User: Which surface of the target, a carrier domain-containing protein from Bacillus, does this nanobody cover?

Target: MLDTNNQFIEEKITQIVREVLETNDEINKQLELSELGMDSLASINLIVELEDAFDIVFNDNELLFENFSTIENIIKQIEKLQKNKINN

Starting nanobody: QVQLQESGGGLVQPGGSLRLSCAASGSISRINIMGWYRQTPGNQRELVATILNGFFIDYADSLKGRFTISRENAENTVYLQMNSLKPEDTAIYYCKYIRALRRRGLASYWGQGTQVTVSS

Modelled complex:
Amino acid sequence: MLDTNNQFIEEKITQIVREVLETNDEINKQLELSELGMDSLASINLIVELEDAFDIVFNDNELLFENFSTIENIIKQIEKLQKNKINN
Amino acid sequence: QVQLQESGGGLVQPGGSLRLSCAASGSISRINIMGWYRQTPGNQRELVATILNGFFIDYADSLKGRFTISRENAENTVYLQMNSLKPEDTAIYYCKYIRALRRRGLASYWGQGTQVTVSS
Repeated sequence: MLDTNNQFIEEKITQIVREVLETNDEINKQLELSELGMDSLASINLIVELEDAFDIVFNDNELLFENFSTIENIIKQIEKLQKNKINN
Repeated sequence: QVQLQESGGGLVQPGGSLRLSCAASGSISRINIMGWYRQTPGNQRELVATILNGFFIDYADSLKGRFTISRENAENTVYLQMNSLKPEDTAIYYCKYIRALRRRGLASYWGQGTQVTVSS
């Protein structure tokens, strides 16, 4: 059973990833995005679009390759940052 | 408007080392790519290495292991350590800075280049 918040976040992240990669294909959330052509140039757009869409700011220790390597890892980062924002 | 200042080029013997640096100033974005490209006579500029905020590093395949890109934390300065230099590494090395624009654009800025000459 998917958490409603997790499903909303996953759908929003997946759409951003599709836009950055310029694809309409289904993307497995565990697939390494580098396999789909995600490189440094696409990653800079991804990060900026995520910050805008979720009203968050990634700091330097969060800008790690593994944190953005899959949709699943991006979901974890967004959930973490949104939890911290709520607790403030 | 970003200005780039390269330094560290020069003449070196084969097998030697050089360290290039590039400092960015002006309208610096929090998230950016900095990197190095090189151009040999009669050829187009080619990728050497890029680094996104210290974590996403790309290298030209042929240069992995000999060249290392690094970046000072919060200094907007990128370095290229070039080891085991060969005559074919002779080129003008250009610093490049890339930032995102709103709504998925990119802006790029180039330095004036620094000459590296590897002479037997």

Reply: It covers a helical face bearing the target's S40, L41, I44, I47 and V48, a neighboring hydrophobic patch from L63 to F68, and acidic edges at E19, E49 and E51. Numbering is sequential along each chain, not an antibody scheme. All structures and binding effects here are computed and would need experiments to confirm them.

User: What does N53R/G54N/F56M/D58T do in the nanobody's CDR2?

Reply: It is expected to enhance affinity and becomes the working design. R53 trades packing on the target's L63 for a salt bridge with D60, while N54 only grazes the surface. M56 leaves the target's S43 and F68 for D39 and S40, keeping F65, and T58 gives up a hydrogen bond to S40. The new charge pair may help, but no mutation is tested alone.

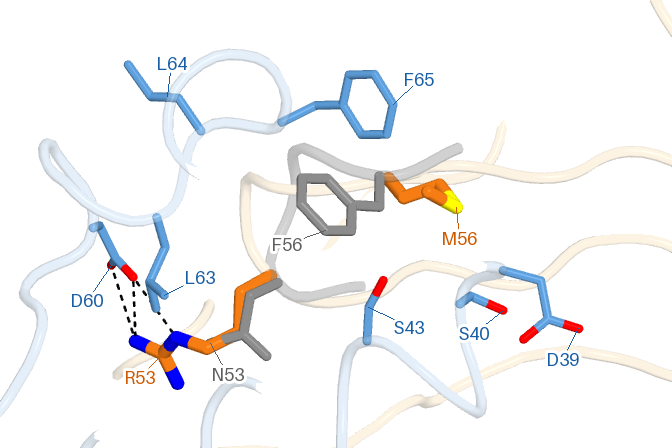
F56M and N53R near the target's D39, S40, D60 and F65, with old side chains gray, new ones orange and target residues blue. Only one of the repeated predictions is pictured each time, with dashes for its possible hydrogen bonds; a bond that most other predictions lack is treated as absent in the text.

User: And N32Y/F55I?

Reply: This mutant is inferior by the score. F55 lay across the target's S43, I47, L64, F65 and F68, whereas I55 reaches only D60 and L63, in a different pose. Y32 finds no lasting contact. Poorer coverage of the hydrophobic patch is a plausible cause.

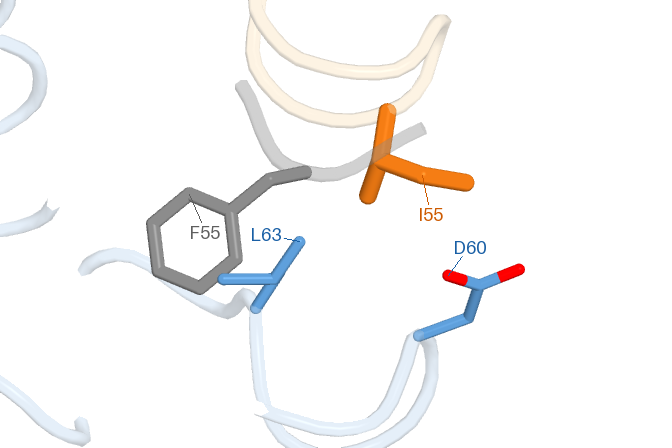
F55I near the target's D60 and L63, with the old binder laid onto the new pose.

User: How about T58D/A107E?

Reply: It is predicted to impair binding greatly. D58 regains its hydrogen bond to the target's S40, F55 loses S43, and position 107 stays off the interface. These contacts hardly explain so large a drop.

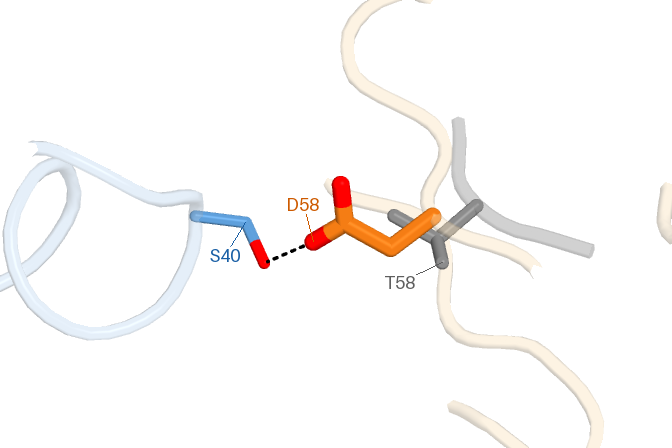
T58D beside the target's S40.

User: What about I31L/A100P?

Reply: The pair is predicted to improve binding and is carried forward. In CDR1, L31 keeps the target's I44 and I47 and exchanges V48 for L63. In CDR3, P100 holds V48 and adds I44. Both suit a nonpolar helix face, and proline may also stiffen the loop. Elsewhere, the nanobody's M56 backbone gains a hydrogen bond to the target's S40.

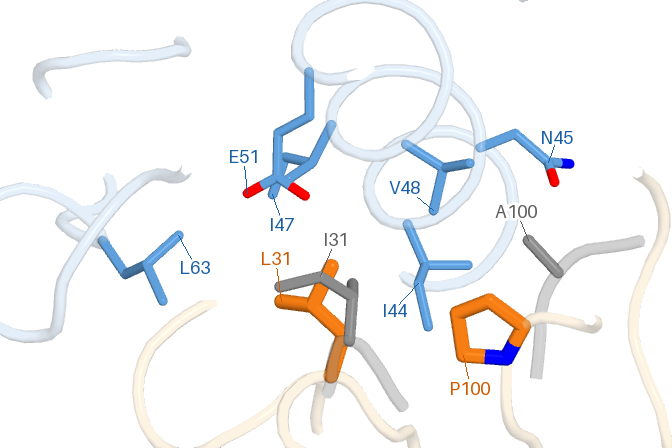
I31L and A100P by the target's I44, I47, V48 and L63.

User: What comes of F55L/I57L?

Reply: Affinity is expected to fall sharply. L55 retains phenylalanine's contacts with the target's L63, L64 and F68 and adds I47, while position 57 still just brushes S40. The contacts leave the loss unexplained.

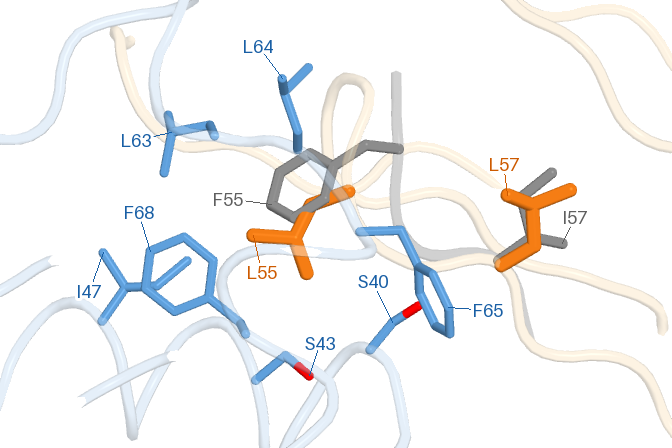
F55L and I57L near the target's S40, I47, L63, L64 and F68.

User: And F55I/M56V/T58D?

Reply: It is far inferior by the score. The pose shifts, and I55 merely skims the hydrophobic patch. V56 loses methionine's hold on the target's S40, S43 and F65. T58 hydrogen-bonds to S40 in the working design, but D58 scarcely reaches it here, so CDR2 seems to loosen as a whole.

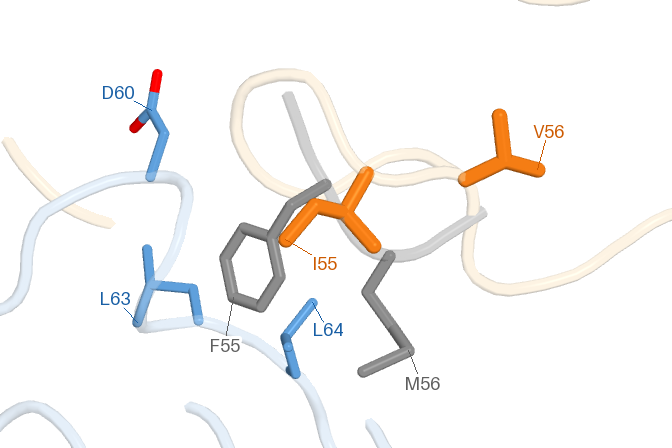
F55I and M56V near the target's D60, L63 and L64, with the old binder laid onto the new pose.

User: How does L52M/R53K/F55L/L106R fare?

Reply: It is predicted to impair binding severely. K53 preserves the salt bridge to the target's D60 and L55 keeps phenylalanine's partners. However, the target's S43 loses contact with nanobody position 52, L63 with 53 and 31, and I44 with 106. These small packing losses may add up.

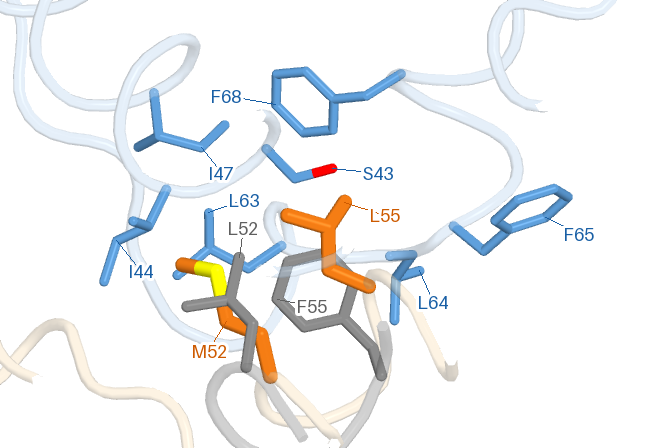
F55L and L52M by the target's S43, I44, L63, L64 and F68.

User: What about F55V/T58D/G105V?

Reply: This mutant is superior by the score and becomes the working design. V55 keeps the target's L63, L64 and F68 and adds I47. The nanobody's N54 now packs on the target's L64 and forms a backbone-to-backbone hydrogen bond with F65, perhaps because the smaller valine lets the loop settle closer. D58 keeps threonine's hydrogen bonds to S40, and V105 makes no stable contact. T58D also appeared in two poorer mutants, so its value may depend on its neighbors.

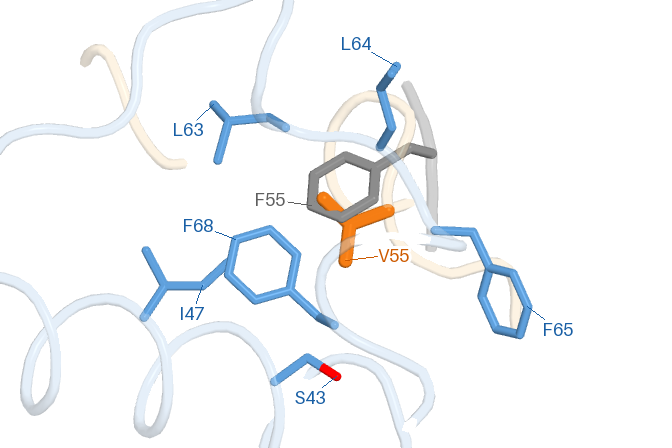
F55V against the target's I47, L63, L64 and F68.

User: And N32L/L52F/V55W?

Reply: It is expected to reduce affinity greatly. W55 hydrogen-bonds to the backbone of the target's L63 and packs on S43 and F65, but gives up valine's packing partners. F52 swaps the target's S43 for I47, and L32 stays clear. The nanobody's R30, L31 and N54 all lose contacts, suggesting that the rings crowd the interface.

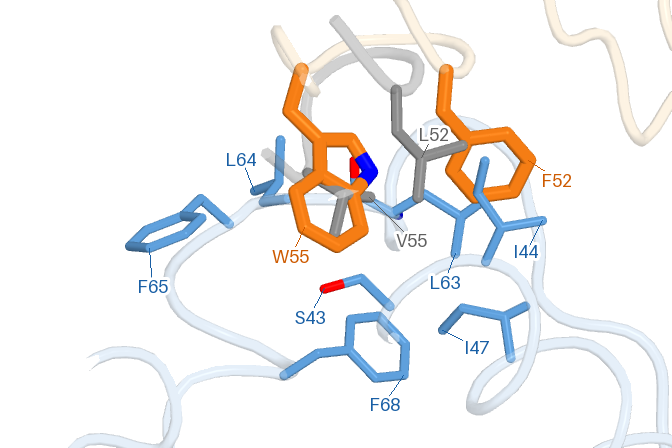
V55W and L52F near the target's S43, I44, I47, L63 and F65.

User: What does V55I/M56V/R102G/S108D do?

Reply: It is far inferior by the score, and no reliable binding pose emerges. Nanobody positions 55 and 56 held the hydrophobic patch and the target's S40, while 102 and 108 had no regular contact. That points tentatively to the CDR2 mutations.

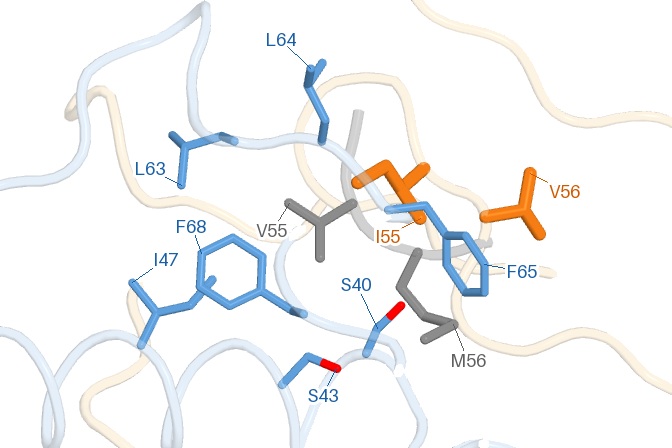
V55I and M56V near the target's S40, I47, L63 and L64, with the mutant laid onto the earlier design's pose.

User: How about L31K/V55R/R103W?

Reply: Binding is predicted to be much impaired. The pose changes, with K31 leaving the target's I44, I47 and L63 for its acidic E51, D52 and D55, and R55 moving toward D60. W103 trades salt bridges with the target's E19 and E49 for packing on K12, I16 and A53. Charges at 31 and 55 probably suit their former nonpolar surroundings poorly.

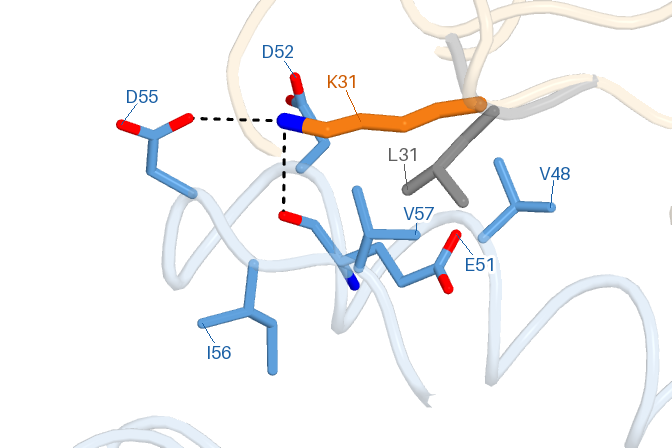
L31K near the target's E51, D52 and D55, with the old binder laid onto the new pose.

User: And N32P/V55F/D58I?

Reply: A large reduction in affinity is expected. I58 lacks aspartate's oxygens and loses the hydrogen bonds to the target's S40. F55 exchanges the target's I47 and F68 for F65, P32 sits off the surface, and the nanobody's L31 loses I44 and L63.

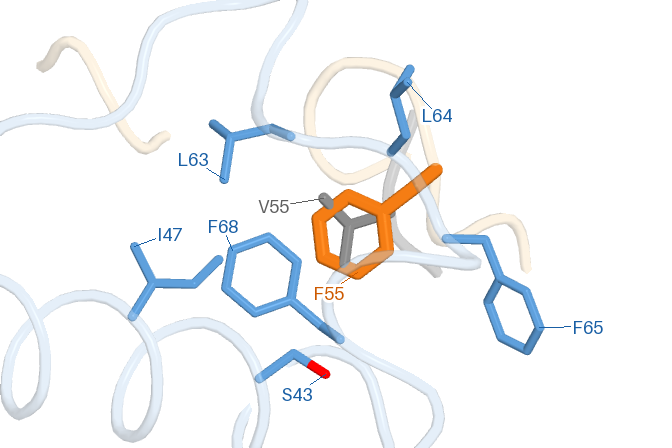
V55F by the target's I47, L63, L64, F65 and F68.

User: What happens with I33V/D58S?

Reply: It is far inferior by the score. In a different pose, the shorter V33 keeps the target's I44 and gains V48, but leaves S40 and L41. S58 still hydrogen-bonds to the S40 side chain, yet loses its backbone and D39. Both may be too short to hold this end of the helix.

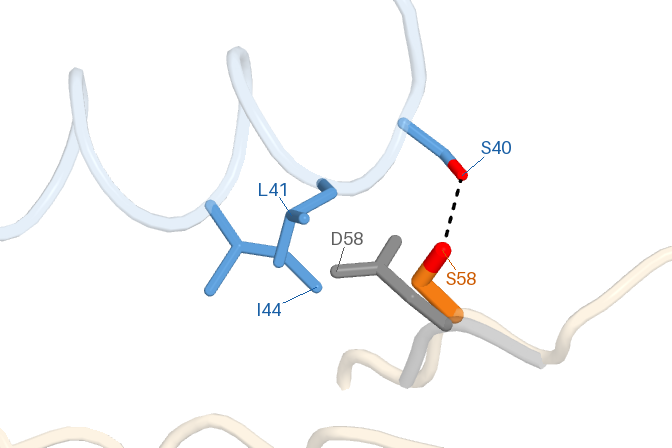
D58S near the target's S40, L41 and I44, with the old binder laid onto the new pose.

User: And R53T/N54R?

Reply: The pair is predicted to impair binding heavily. T53 hydrogen-bonds to the backbone of the target's L63, but the D60 salt bridge is gone. R54 does not replace it and loses asparagine's contacts with L64 and F65. The charge seems useful only where it meets a partner.

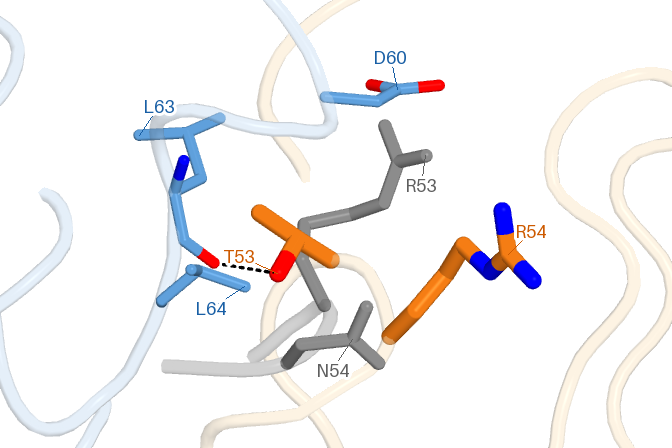
R53T and N54R near the target's D60, L63 and L64.

User: What about L31K/L52P/V55F/R103I?

Reply: It is expected to reduce affinity steeply, and the pose is too uncertain to read new contacts. The mutations alter three nanobody residues that pack around the target's I44, I47 and L63, and remove R103's salt bridges. Any of them could be responsible.

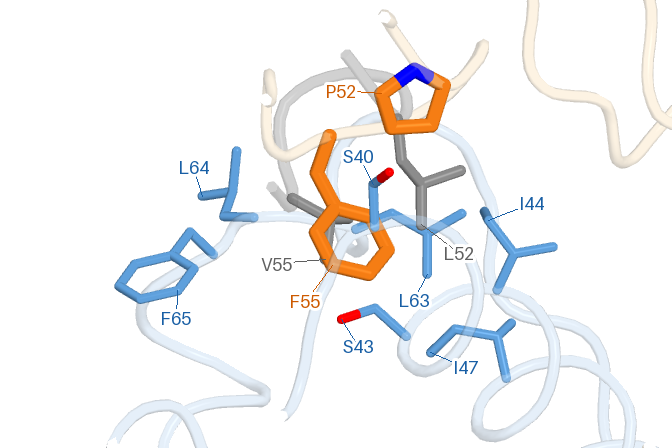
V55F and L52P near the target's S43, I44, I47 and L63.

User: How does D58H/I98A do?

Reply: By the score, it is greatly inferior. The pose changes, and H58 keeps a hydrogen bond to the target's S40 and touches L41, but loses D39 and the S40 backbone bond. A98 drops isoleucine's packing on L41, probably for lack of reach.

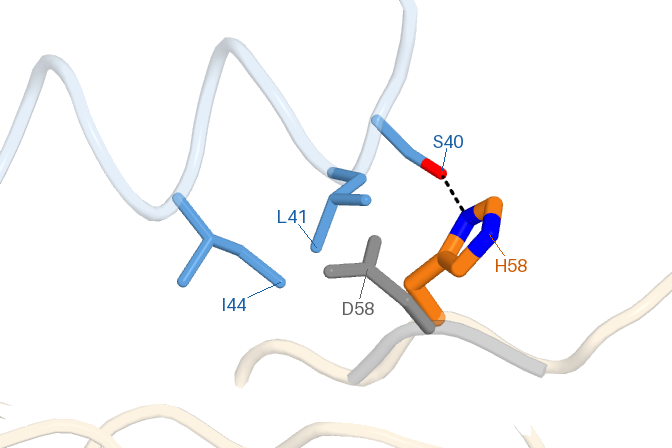
D58H near the target's S40 and L41, with the old binder laid onto the new pose.

User: And R30K/I33F?

Reply: Binding is predicted to be badly impaired, with no dependable pose. The nanobody's R30 bridged to the target's E51 and hydrogen-bonded to its F58 backbone, which lysine may not manage at once. A ring at 33 may also be too bulky against the target's S40, L41 and I44.

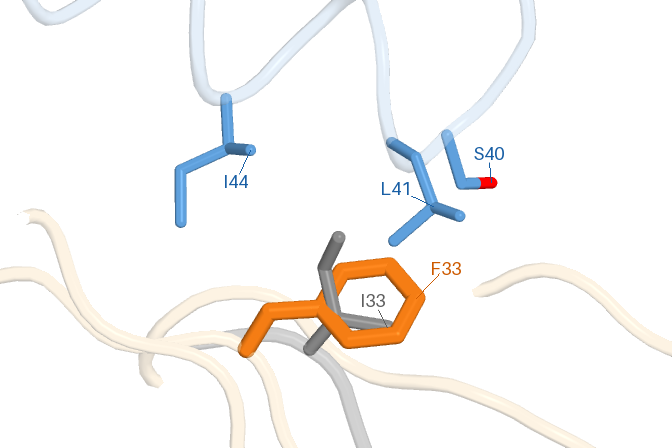
I33F by the target's S40, L41 and I44.

User: What does L31I/N54G/M56F do?

Reply: Restoring these starting residues is expected to reduce affinity greatly. I31 loses the target's L63, and G54 loses L64 and the backbone bond to F65. F56 returns to the target's S43, F65 and F68 at the cost of D39 and S40. This supports the three replaced residues as a group.

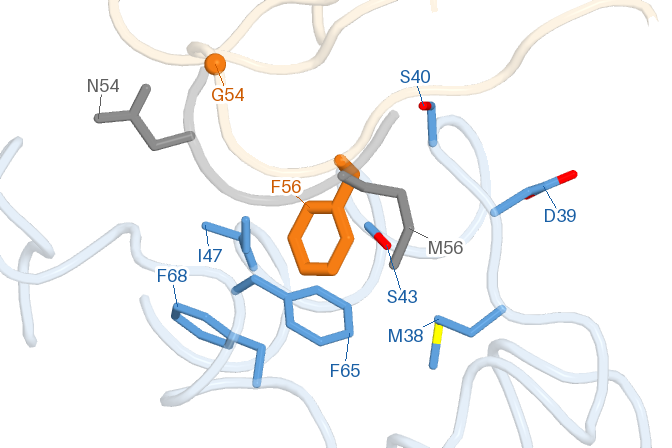
M56F and N54G near the target's D39, S40, S43, F65 and F68.

User: And L31Q/I57Y/P100V?

Reply: It is far inferior by the score and yields no trustworthy pose. The nanobody's L31 and P100 covered the target's I44, I47, V48 and L63, while I57 was peripheral. Polar glutamine and the loss of proline's rigidity are possible causes.

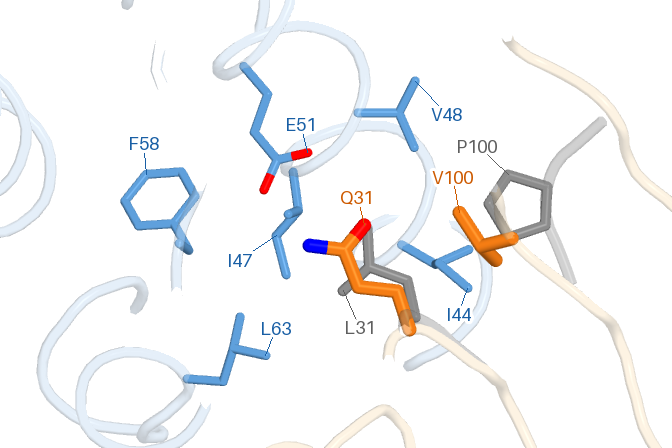
L31Q and P100V near the target's I44, I47, V48 and L63, with the mutant laid onto the earlier design's pose.

User: Which design comes out best?

Reply: The working design carrying I31L/N53R/G54N/F55V/F56M/A100P/G105V, with position 58 back at aspartate. It is far superior to the start by the score, and its predicted interface is confident.

Final nanobody: QVQLQESGGGLVQPGGSLRLSCAASGSISRLNIMGWYRQTPGNQRELVATILRNVMIDYADSLKGRFTISRENAENTVYLQMNSLKPEDTAIYYCKYIRPLRRRVLASYWGQGTQVTVSS

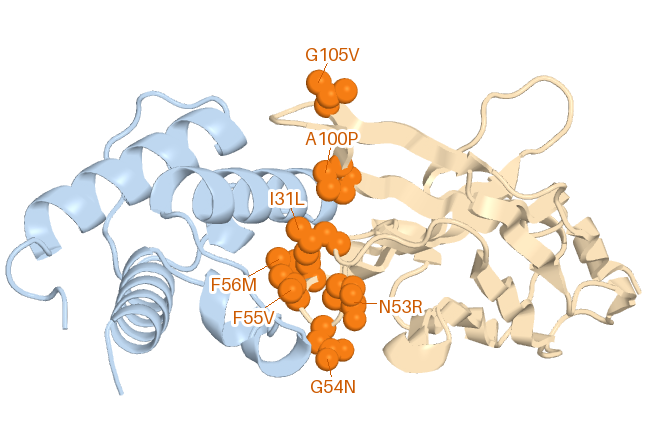
The whole final complex, with the target pale blue, the nanobody pale orange and side chains that differ from the start as orange spheres.

User: So what does this target want from a binder?

Reply: The predictions favor nonpolar, nonaromatic side chains at nanobody positions 31, 33, 52, 98, 100 and 106, covering the target's helix from L41 to V48. They favor a compact V55 on the target's L63, L64 and F68, with the nanobody's N54 bonded backbone to backbone with the target's F65, and M56 and D58 hydrogen-bonded to the target's S40. Around the rim, they favor arginines: R30 for the target's E51, R53 for D60, and R103 and R104 for E19 and E49.

They disfavor charged or polar residues at 31, rings at 33 and 52, larger replacements for V55, and losing the S40 hydrogen bonds or the D60 salt bridge. Since every mutant combines mutations, these preferences are inferences about residues in combination.